Q: The target is the UPF0223 protein GCM10011409_45790 from Bacillota, or possibly one domain of it, and the binder is a 116-residue nanobody.

Target sequence: MNYHYPIDETWSKEEIVDVVNFFTMIERAYEKNAKSNDIMLAYKRFKQIVPSKSEEKKLFSDFEKASGYSSYHVVKQAKENDRLIRMKKSSS

Starting nanobody: EVQLVESGGGLVQPGRSLTLSCAASGFTVSDYMNGWYRQAPGKQRELVAAIVAGVTYYADSVKGRFTISRDNAKNSIYLQMNSLRPEDTALYYCAASPYILAEGYWGQGTQVTVSS

Predicted starting complex, target first:
Amino acid sequence: MNYHYPIDETWSKEEIVDVVNFFTMIERAYEKNAKSNDIMLAYKRFKQIVPSKSEEKKLFSDFEKASGYSSYHVVKQAKENDRLIRMKKSSS
Amino acid sequence: EVQLVESGGGLVQPGRSLTLSCAASGFTVSDYMNGWYRQAPGKQRELVAAIVAGVTYYADSVKGRFTISRDNAKNSIYLQMNSLRPEDTALYYCAASPYILAEGYWGQGTQVTVSS
């Protein structure tokens, strides 16, 4: 694990754990695979904590800068498929 | 064929220690948030400790006394419980889930009773 998860200091400890867990689902979708349902449950919880789309975009951008993984594409794939999600990592 | 099996519960005197173990099969524990929860008779289930990606959470009532850990090689989760008190008496569950108190994989529980 070679990167930091984006965290907002205004979140409770429980909210921080749930947001970190969402980003670990994104990470696993690229590094192994993740169940579509698990991603969508974690994303639903993420949206309860981060209802603002502009804040969501910022957090997704911050995580992509740190990890190279696109949270947007993982969530999109999970919405379109009800199986395992395995993303192709950028070759560059 | 997915299972979480807790062990290590028992009857202990106040001030003593116990180590709870949770062995998982059919999935990899590190793929999820892992947590220990407890439920005393007549009370709601409460989160005791959670771990995800090196980030840990402890309920205020157990902070400094309990430690959650994970052994990925054994696909197992542990709860070290020190300085046990009668109010720690409960059925302890381990879980692997997409967020706190979400539907996920749950064990059947192991009873911890702290009494003189």

Where do they meet?

A: The site is mostly helical. All structures and binding effects here are computed, not measured. Target Val17 and Asn21 lie amid acidic Glu14, Asp18 and Asp38, basic Lys13, Arg28 and Arg45, and hydrophobic Met25 and Leu41. All three of the nanobody's binding loops, or CDRs, touch this surface. Numbering is sequential along each chain rather than by an antibody scheme. Each variant is built on, and compared with, the best design so far, called the working design.

Q: What is the binding consequence of Ala53Met with Tyr57Val?

A: Reduced binding is predicted. In CDR2, Ala53 rests against target Tyr5, while Tyr57 touches target Lys13 and Val17 and hydrogen-bonds to Glu14. The variant has no reliable modelled position, and neither mutation can be blamed alone. The start remains the working design.

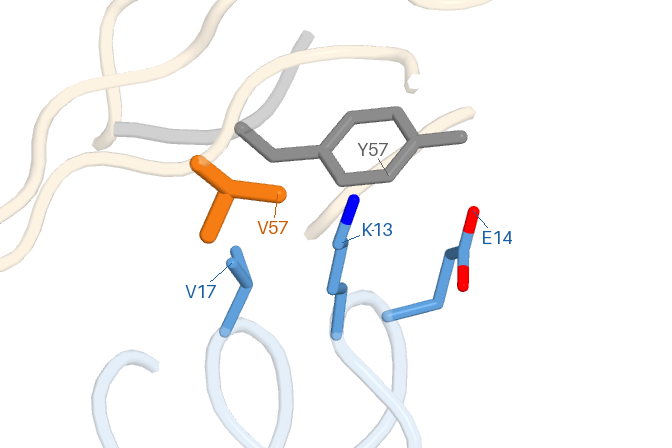
Tyr57Val near target Lys13, Glu14 and Val17, with the old side chain gray, the new one orange and target residues blue. Only one of the repeated predictions is pictured each time, with dashes for its possible hydrogen bonds; the discussion ignores those that don't recur across predictions.

Q: Is Val52Leu with Tyr57Asn harmful or helpful?

A: Harmful, by prediction. Val52 in CDR2 fits against target Val20, Asn21 and Thr24. Leucine may crowd that spot, while asparagine removes the ring at 57, but the new contacts are too uncertain to tell.

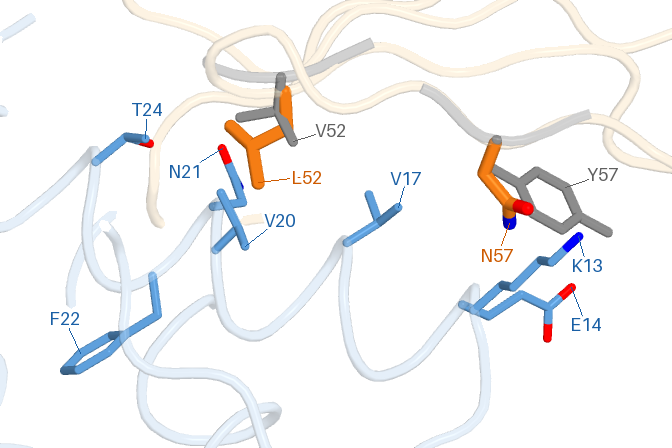
Val52Leu and Tyr57Asn overlaid on the earlier pose, near target Lys13, Val17, Val20 and Asn21.

Q: With Val52Tyr alone, would the binder hold the target more firmly?

A: No, less firmly, the prediction suggests. No dependable arrangement emerges. An aromatic ring is probably too large for the space valine occupies against the target helix.

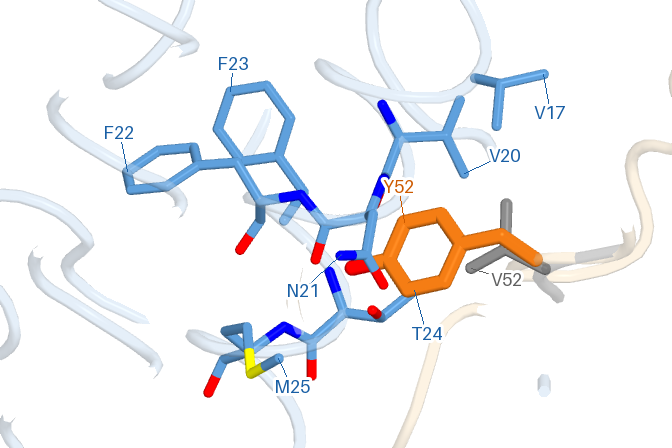
Val52Tyr overlaid on the earlier pose, near target Val20, Asn21 and Thr24.

Q: What does Met33Leu do to binding?

A: It greatly enhances predicted binding and enters the working design. Both versions of this CDR1 residue touch target Val17 and Asn21, with a backbone hydrogen bond to Asn21, so the contacts don't explain the gain. Perhaps leucine, being less flexible, gives up less freedom on settling there.

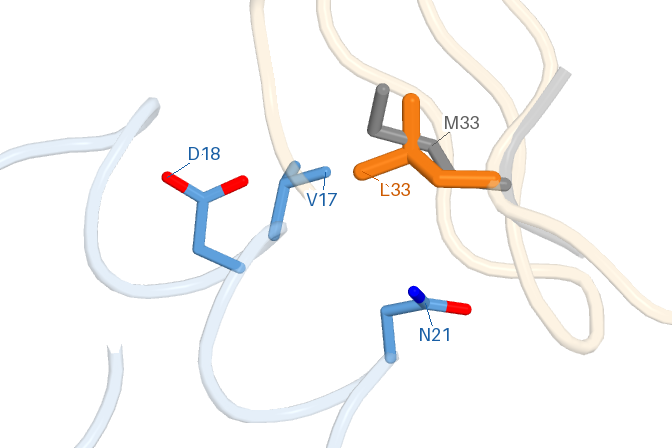
Met33Leu beside target Val17, Asp18 and Asn21.

Q: Does Tyr99Lys hurt or help?

A: It is predicted to hurt badly. Tyr99 in CDR3 lies against target Asp18, Leu41 and Arg45, whereas the variant cannot be placed with confidence. Lysine lacks the broad ring and may be repelled by that arginine.

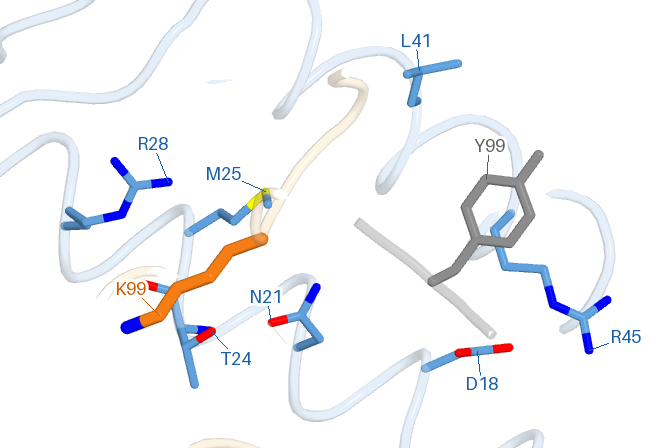
Tyr99Lys overlaid on the earlier pose, near target Asp18, Leu41 and Arg45.

Q: Would Tyr99Trp with Ile100Tyr give a firmer hold?

A: No, a looser one is expected. Trp99 keeps target Leu41 and hydrogen-bonds to Asn21 and Asp38, but leaves Asp18 and Arg45. Ile100 touches target Glu14, Val17 and Asp18, with a backbone hydrogen bond to Asp18; Tyr100 only rests against Asp18 and Arg45. Binder Tyr32 also loses target Asp38, so the larger rings may shift the interface at CDR1's expense.

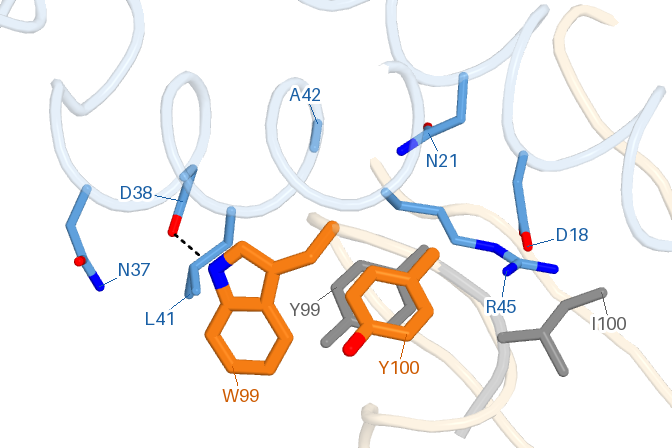
Tyr99Trp and Ile100Tyr among target Asp18, Asn21, Asp38, Leu41 and Arg45.

Q: How does binding respond to Pro98Tyr with Ile100Arg?

A: Predicted binding falls. Tyr98 keeps proline's backbone hydrogen bond to target Asn21 but trades Leu41 for Asp38. Arg100 loses the backbone bond to target Asp18 and sits near Arg45, where like charges may repel. Binder Tyr32 and Leu33 lose their hydrogen bonds to the target too.

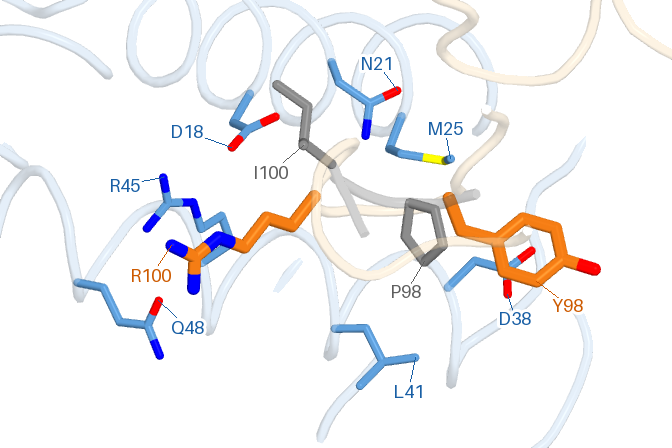
Pro98Tyr and Ile100Arg near target Asp18, Asn21, Asp38 and Arg45.

Q: Is Tyr57Lys with Tyr99Asn harmful or helpful?

A: Very harmful, according to the prediction, which yields no trustworthy complex. Lysine could be repelled by target Lys13, which Tyr57 touches, and asparagine probably cannot cover target Leu41 and Arg45 as Tyr99 does.

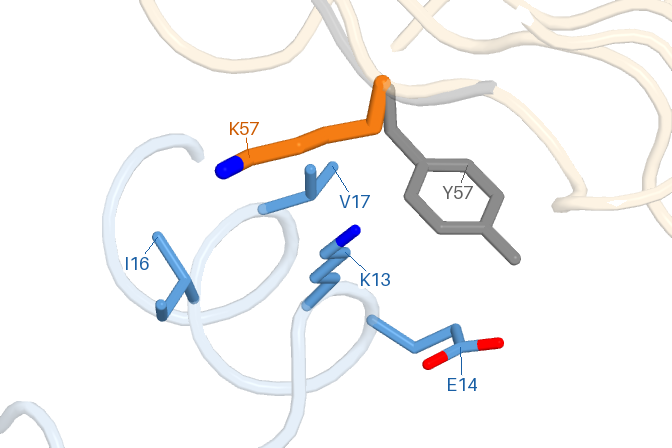
Tyr57Lys overlaid on the earlier pose, near target Lys13, Glu14 and Val17.

Q: Would the binder grip more firmly with Ser97Asp and Ile100Tyr?

A: No, far less firmly, as computed, and its placement is uncertain. Ser97 in CDR3 only grazes target Asn21. Aspartate might bury a charge there, and tyrosine may fit poorly where Ile100 meets target Asp18, but the effects cannot be separated.

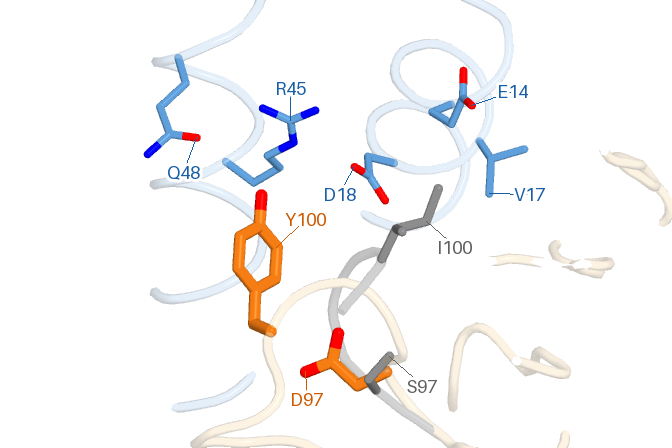
Ser97Asp and Ile100Tyr overlaid on the earlier pose, near target Glu14, Val17, Asp18 and Arg45.

Q: What is the effect of Tyr105Trp on binding?

A: Reduced binding is expected. Tyr105 in CDR3 hydrogen-bonds to target Lys35, while tryptophan makes no consistent contact. The likely reason is that tyrosine's hydroxyl can accept a hydrogen bond from lysine, and tryptophan has no equivalent group.

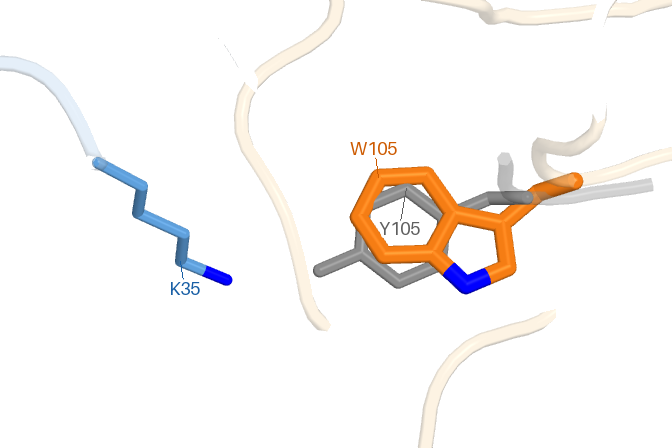
Tyr105Trp beside target Lys35.

Q: Does Leu33Phe help or hurt?

A: It hurts predicted binding severely. Leucine nestles against target Val17 and Asn21, but phenylalanine gives no convincing fit. Both are hydrophobic, so size and shape seem to matter here.

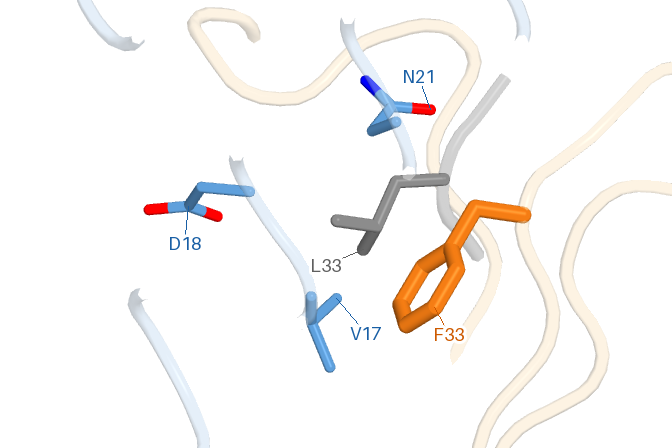
Leu33Phe beside target Val17, Asp18 and Asn21.

Q: Would Ala50Trp tighten the hold?

A: No, the modelled hold is far weaker. Ala50 in CDR2 just brushes target Val17, and with tryptophan the binder finds no clear position. A light contact apparently need not mean room for a large ring.

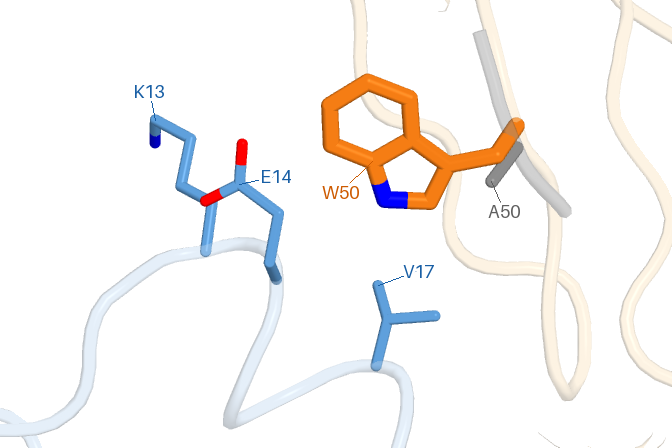
Ala50Trp near target Lys13, Glu14 and Val17.

Q: What happens to binding with Val52Ala and Tyr57Ala?

A: Predicted binding rises greatly, and both join Leu33 in the working design. Ala52 keeps target Asn21 but releases Val20; Ala57 keeps target Lys13 and exchanges Val17 for Glu14. Binder Leu47, Val55 and Pro98 gain target Glu14, Val17 and Ala42 respectively, though binder Ile100 loses Val17. Smaller side chains may let the surfaces settle closer, but neither mutation can be credited alone.

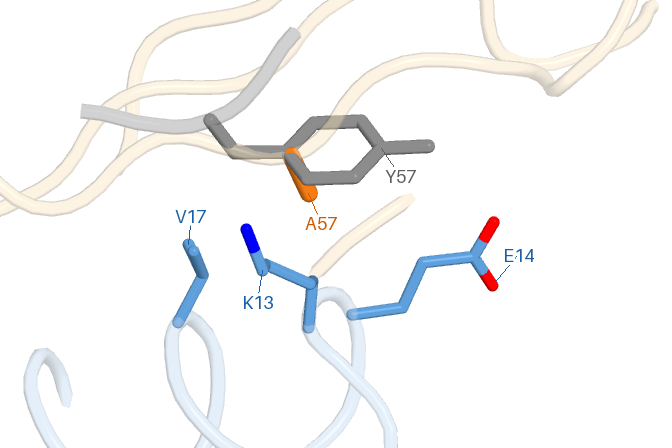
Tyr57Ala beside target Lys13, Glu14 and Val17.

Q: Is Ser97Thr harmful or helpful?

A: Helpful, by prediction, so the working design takes it. Threonine, like serine, only skims target Asn21, leaving the gain unexplained by contacts. Its branched side chain might steady CDR3.

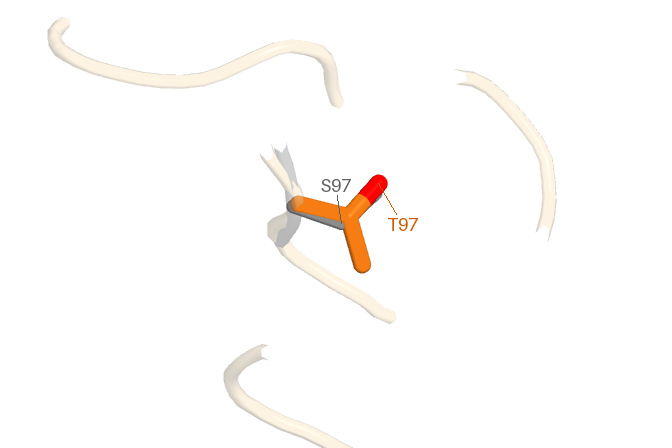
Ser97Thr, with no target residue close enough to be drawn.

Q: With Thr56Trp and Tyr99Ile, would the binder hold on more firmly?

A: No, it is expected to hold far less firmly. Position 56 in CDR2 hardly reaches target Lys13 and Val17 either way. Ile99 keeps tyrosine's partners and adds target Ala42, but binder Tyr32 loses target Met25 and Asp38, hydrogen bond included. That loss in another loop may be the real cost.

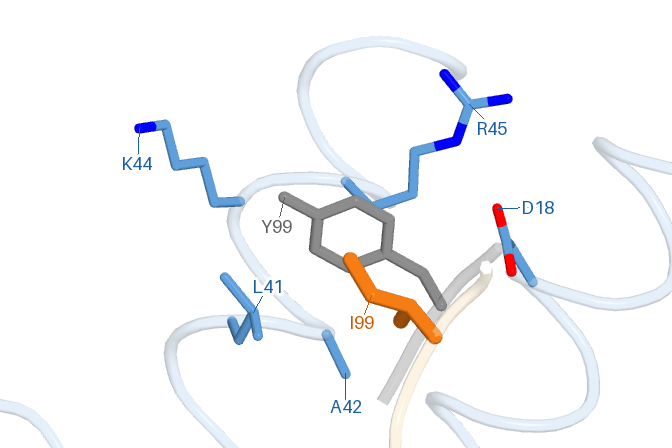
Tyr99Ile among target Asp18, Leu41, Ala42 and Arg45.

Q: What is the binding consequence of Tyr99Thr with Glu103Tyr?

A: Weaker binding, as modelled. Thr99 touches target Ala42 and Arg45 but gives up Asp18 and Leu41. Glu103, also in CDR3, leans on target Leu41, which Tyr103 scarcely reaches, and binder Pro98 loses target Ala42. Thinner packing over this hydrophobic patch is a plausible cause.

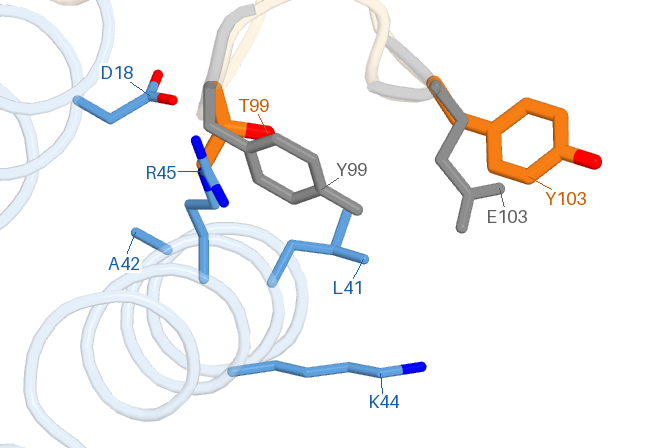
Tyr99Thr and Glu103Tyr near target Asp18, Leu41, Ala42 and Arg45.

Q: Is Leu33Arg a help or a hindrance?

A: A major hindrance to predicted binding, with no reliable complex. Leu33 now touches target Val17, Asp18 and Asn21. Despite the nearby aspartate, arginine is probably too long and too polar for this spot.

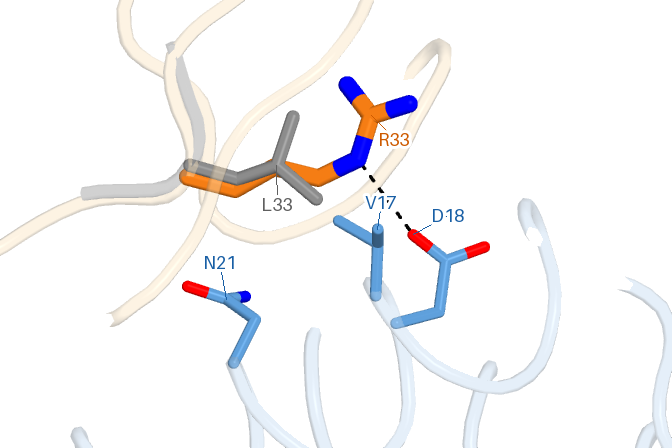
Leu33Arg beside target Val17, Asp18 and Asn21.

Q: Would Pro98Ser make the grip firmer?

A: No, the computed grip is much looser, and the new contacts are uncertain. Pro98 sits against target Asp38, Leu41 and Ala42, with a backbone hydrogen bond to Asn21. Serine offers less nonpolar surface and may let the loop flex away.

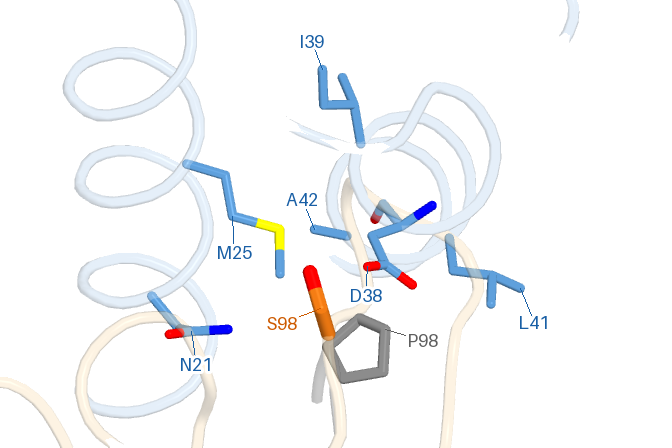
Pro98Ser overlaid on the earlier pose, near target Asn21, Asp38, Leu41 and Ala42.

Q: How do Asp31Tyr and Pro98Asn together affect binding?

A: They sharply reduce predicted binding, leaving no well-defined arrangement. Asp31 in CDR1 forms salt bridges with target Arg28 and Lys32, which neutral tyrosine cannot replace. Yet losing proline alone is very costly in Pro98Ser, so the share due to Asp31Tyr is unknown.

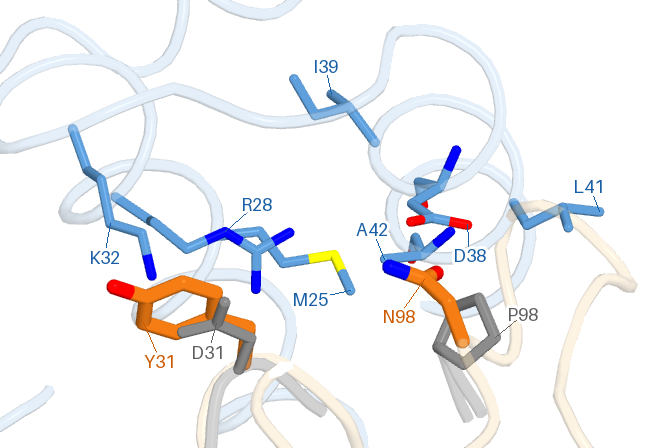
Asp31Tyr and Pro98Asn overlaid on the earlier pose, near target Arg28, Lys32, Asp38 and Leu41.

Q: Which design ranks best overall?

A: The one carrying Met33Leu, Val52Ala, Tyr57Ala and Ser97Thr. Its predicted binding is far better than the start's, and its interface is modelled with confidence.

Its sequence: EVQLVESGGGLVQPGRSLTLSCAASGFTVSDYLNGWYRQAPGKQRELVAAIAAGVTAYADSVKGRFTISRDNAKNSIYLQMNSLRPEDTALYYCAATPYILAEGYWGQGTQVTVSS

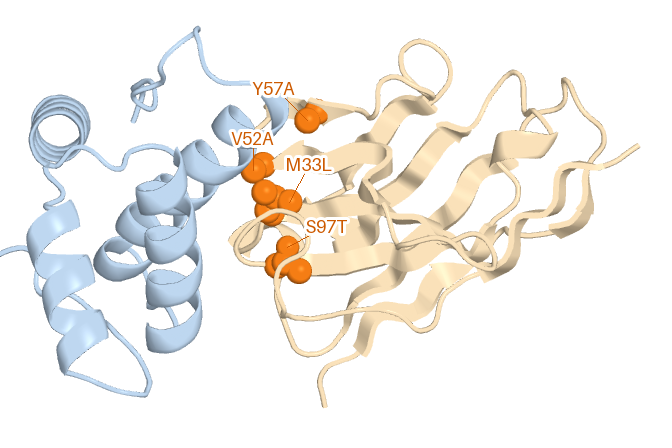
The whole final complex, with the target pale blue, the binder pale orange and side chains that differ from the start as orange spheres.

Q: What does this target want from a binder?

A: The predictions favor compact hydrophobic side chains and backbone hydrogen bonds at the centre: binder Leu33 and Pro98 bond to target Asn21, and binder Ile100 to target Asp18. At 33, leucine far outranks methionine, phenylalanine and arginine. In CDR2 they favor alanines at 52 and 57 as a pair, and in CDR3 threonine at 97 and tyrosine at 99, whose ring covers target Leu41 and Arg45.

Around that centre they favor matched polar groups: binder Asp31 with target Arg28 and Lys32, binder Tyr32 with target Asp38, and binder Tyr105 with target Lys35.

They disfavor aromatic bulk at binder positions 33, 50 and 52, replacing Pro98 or Tyr99, and positive charge near target Arg45. Variants that pull binder Tyr32 off target Asp38 all rank lower, even when they add contacts elsewhere.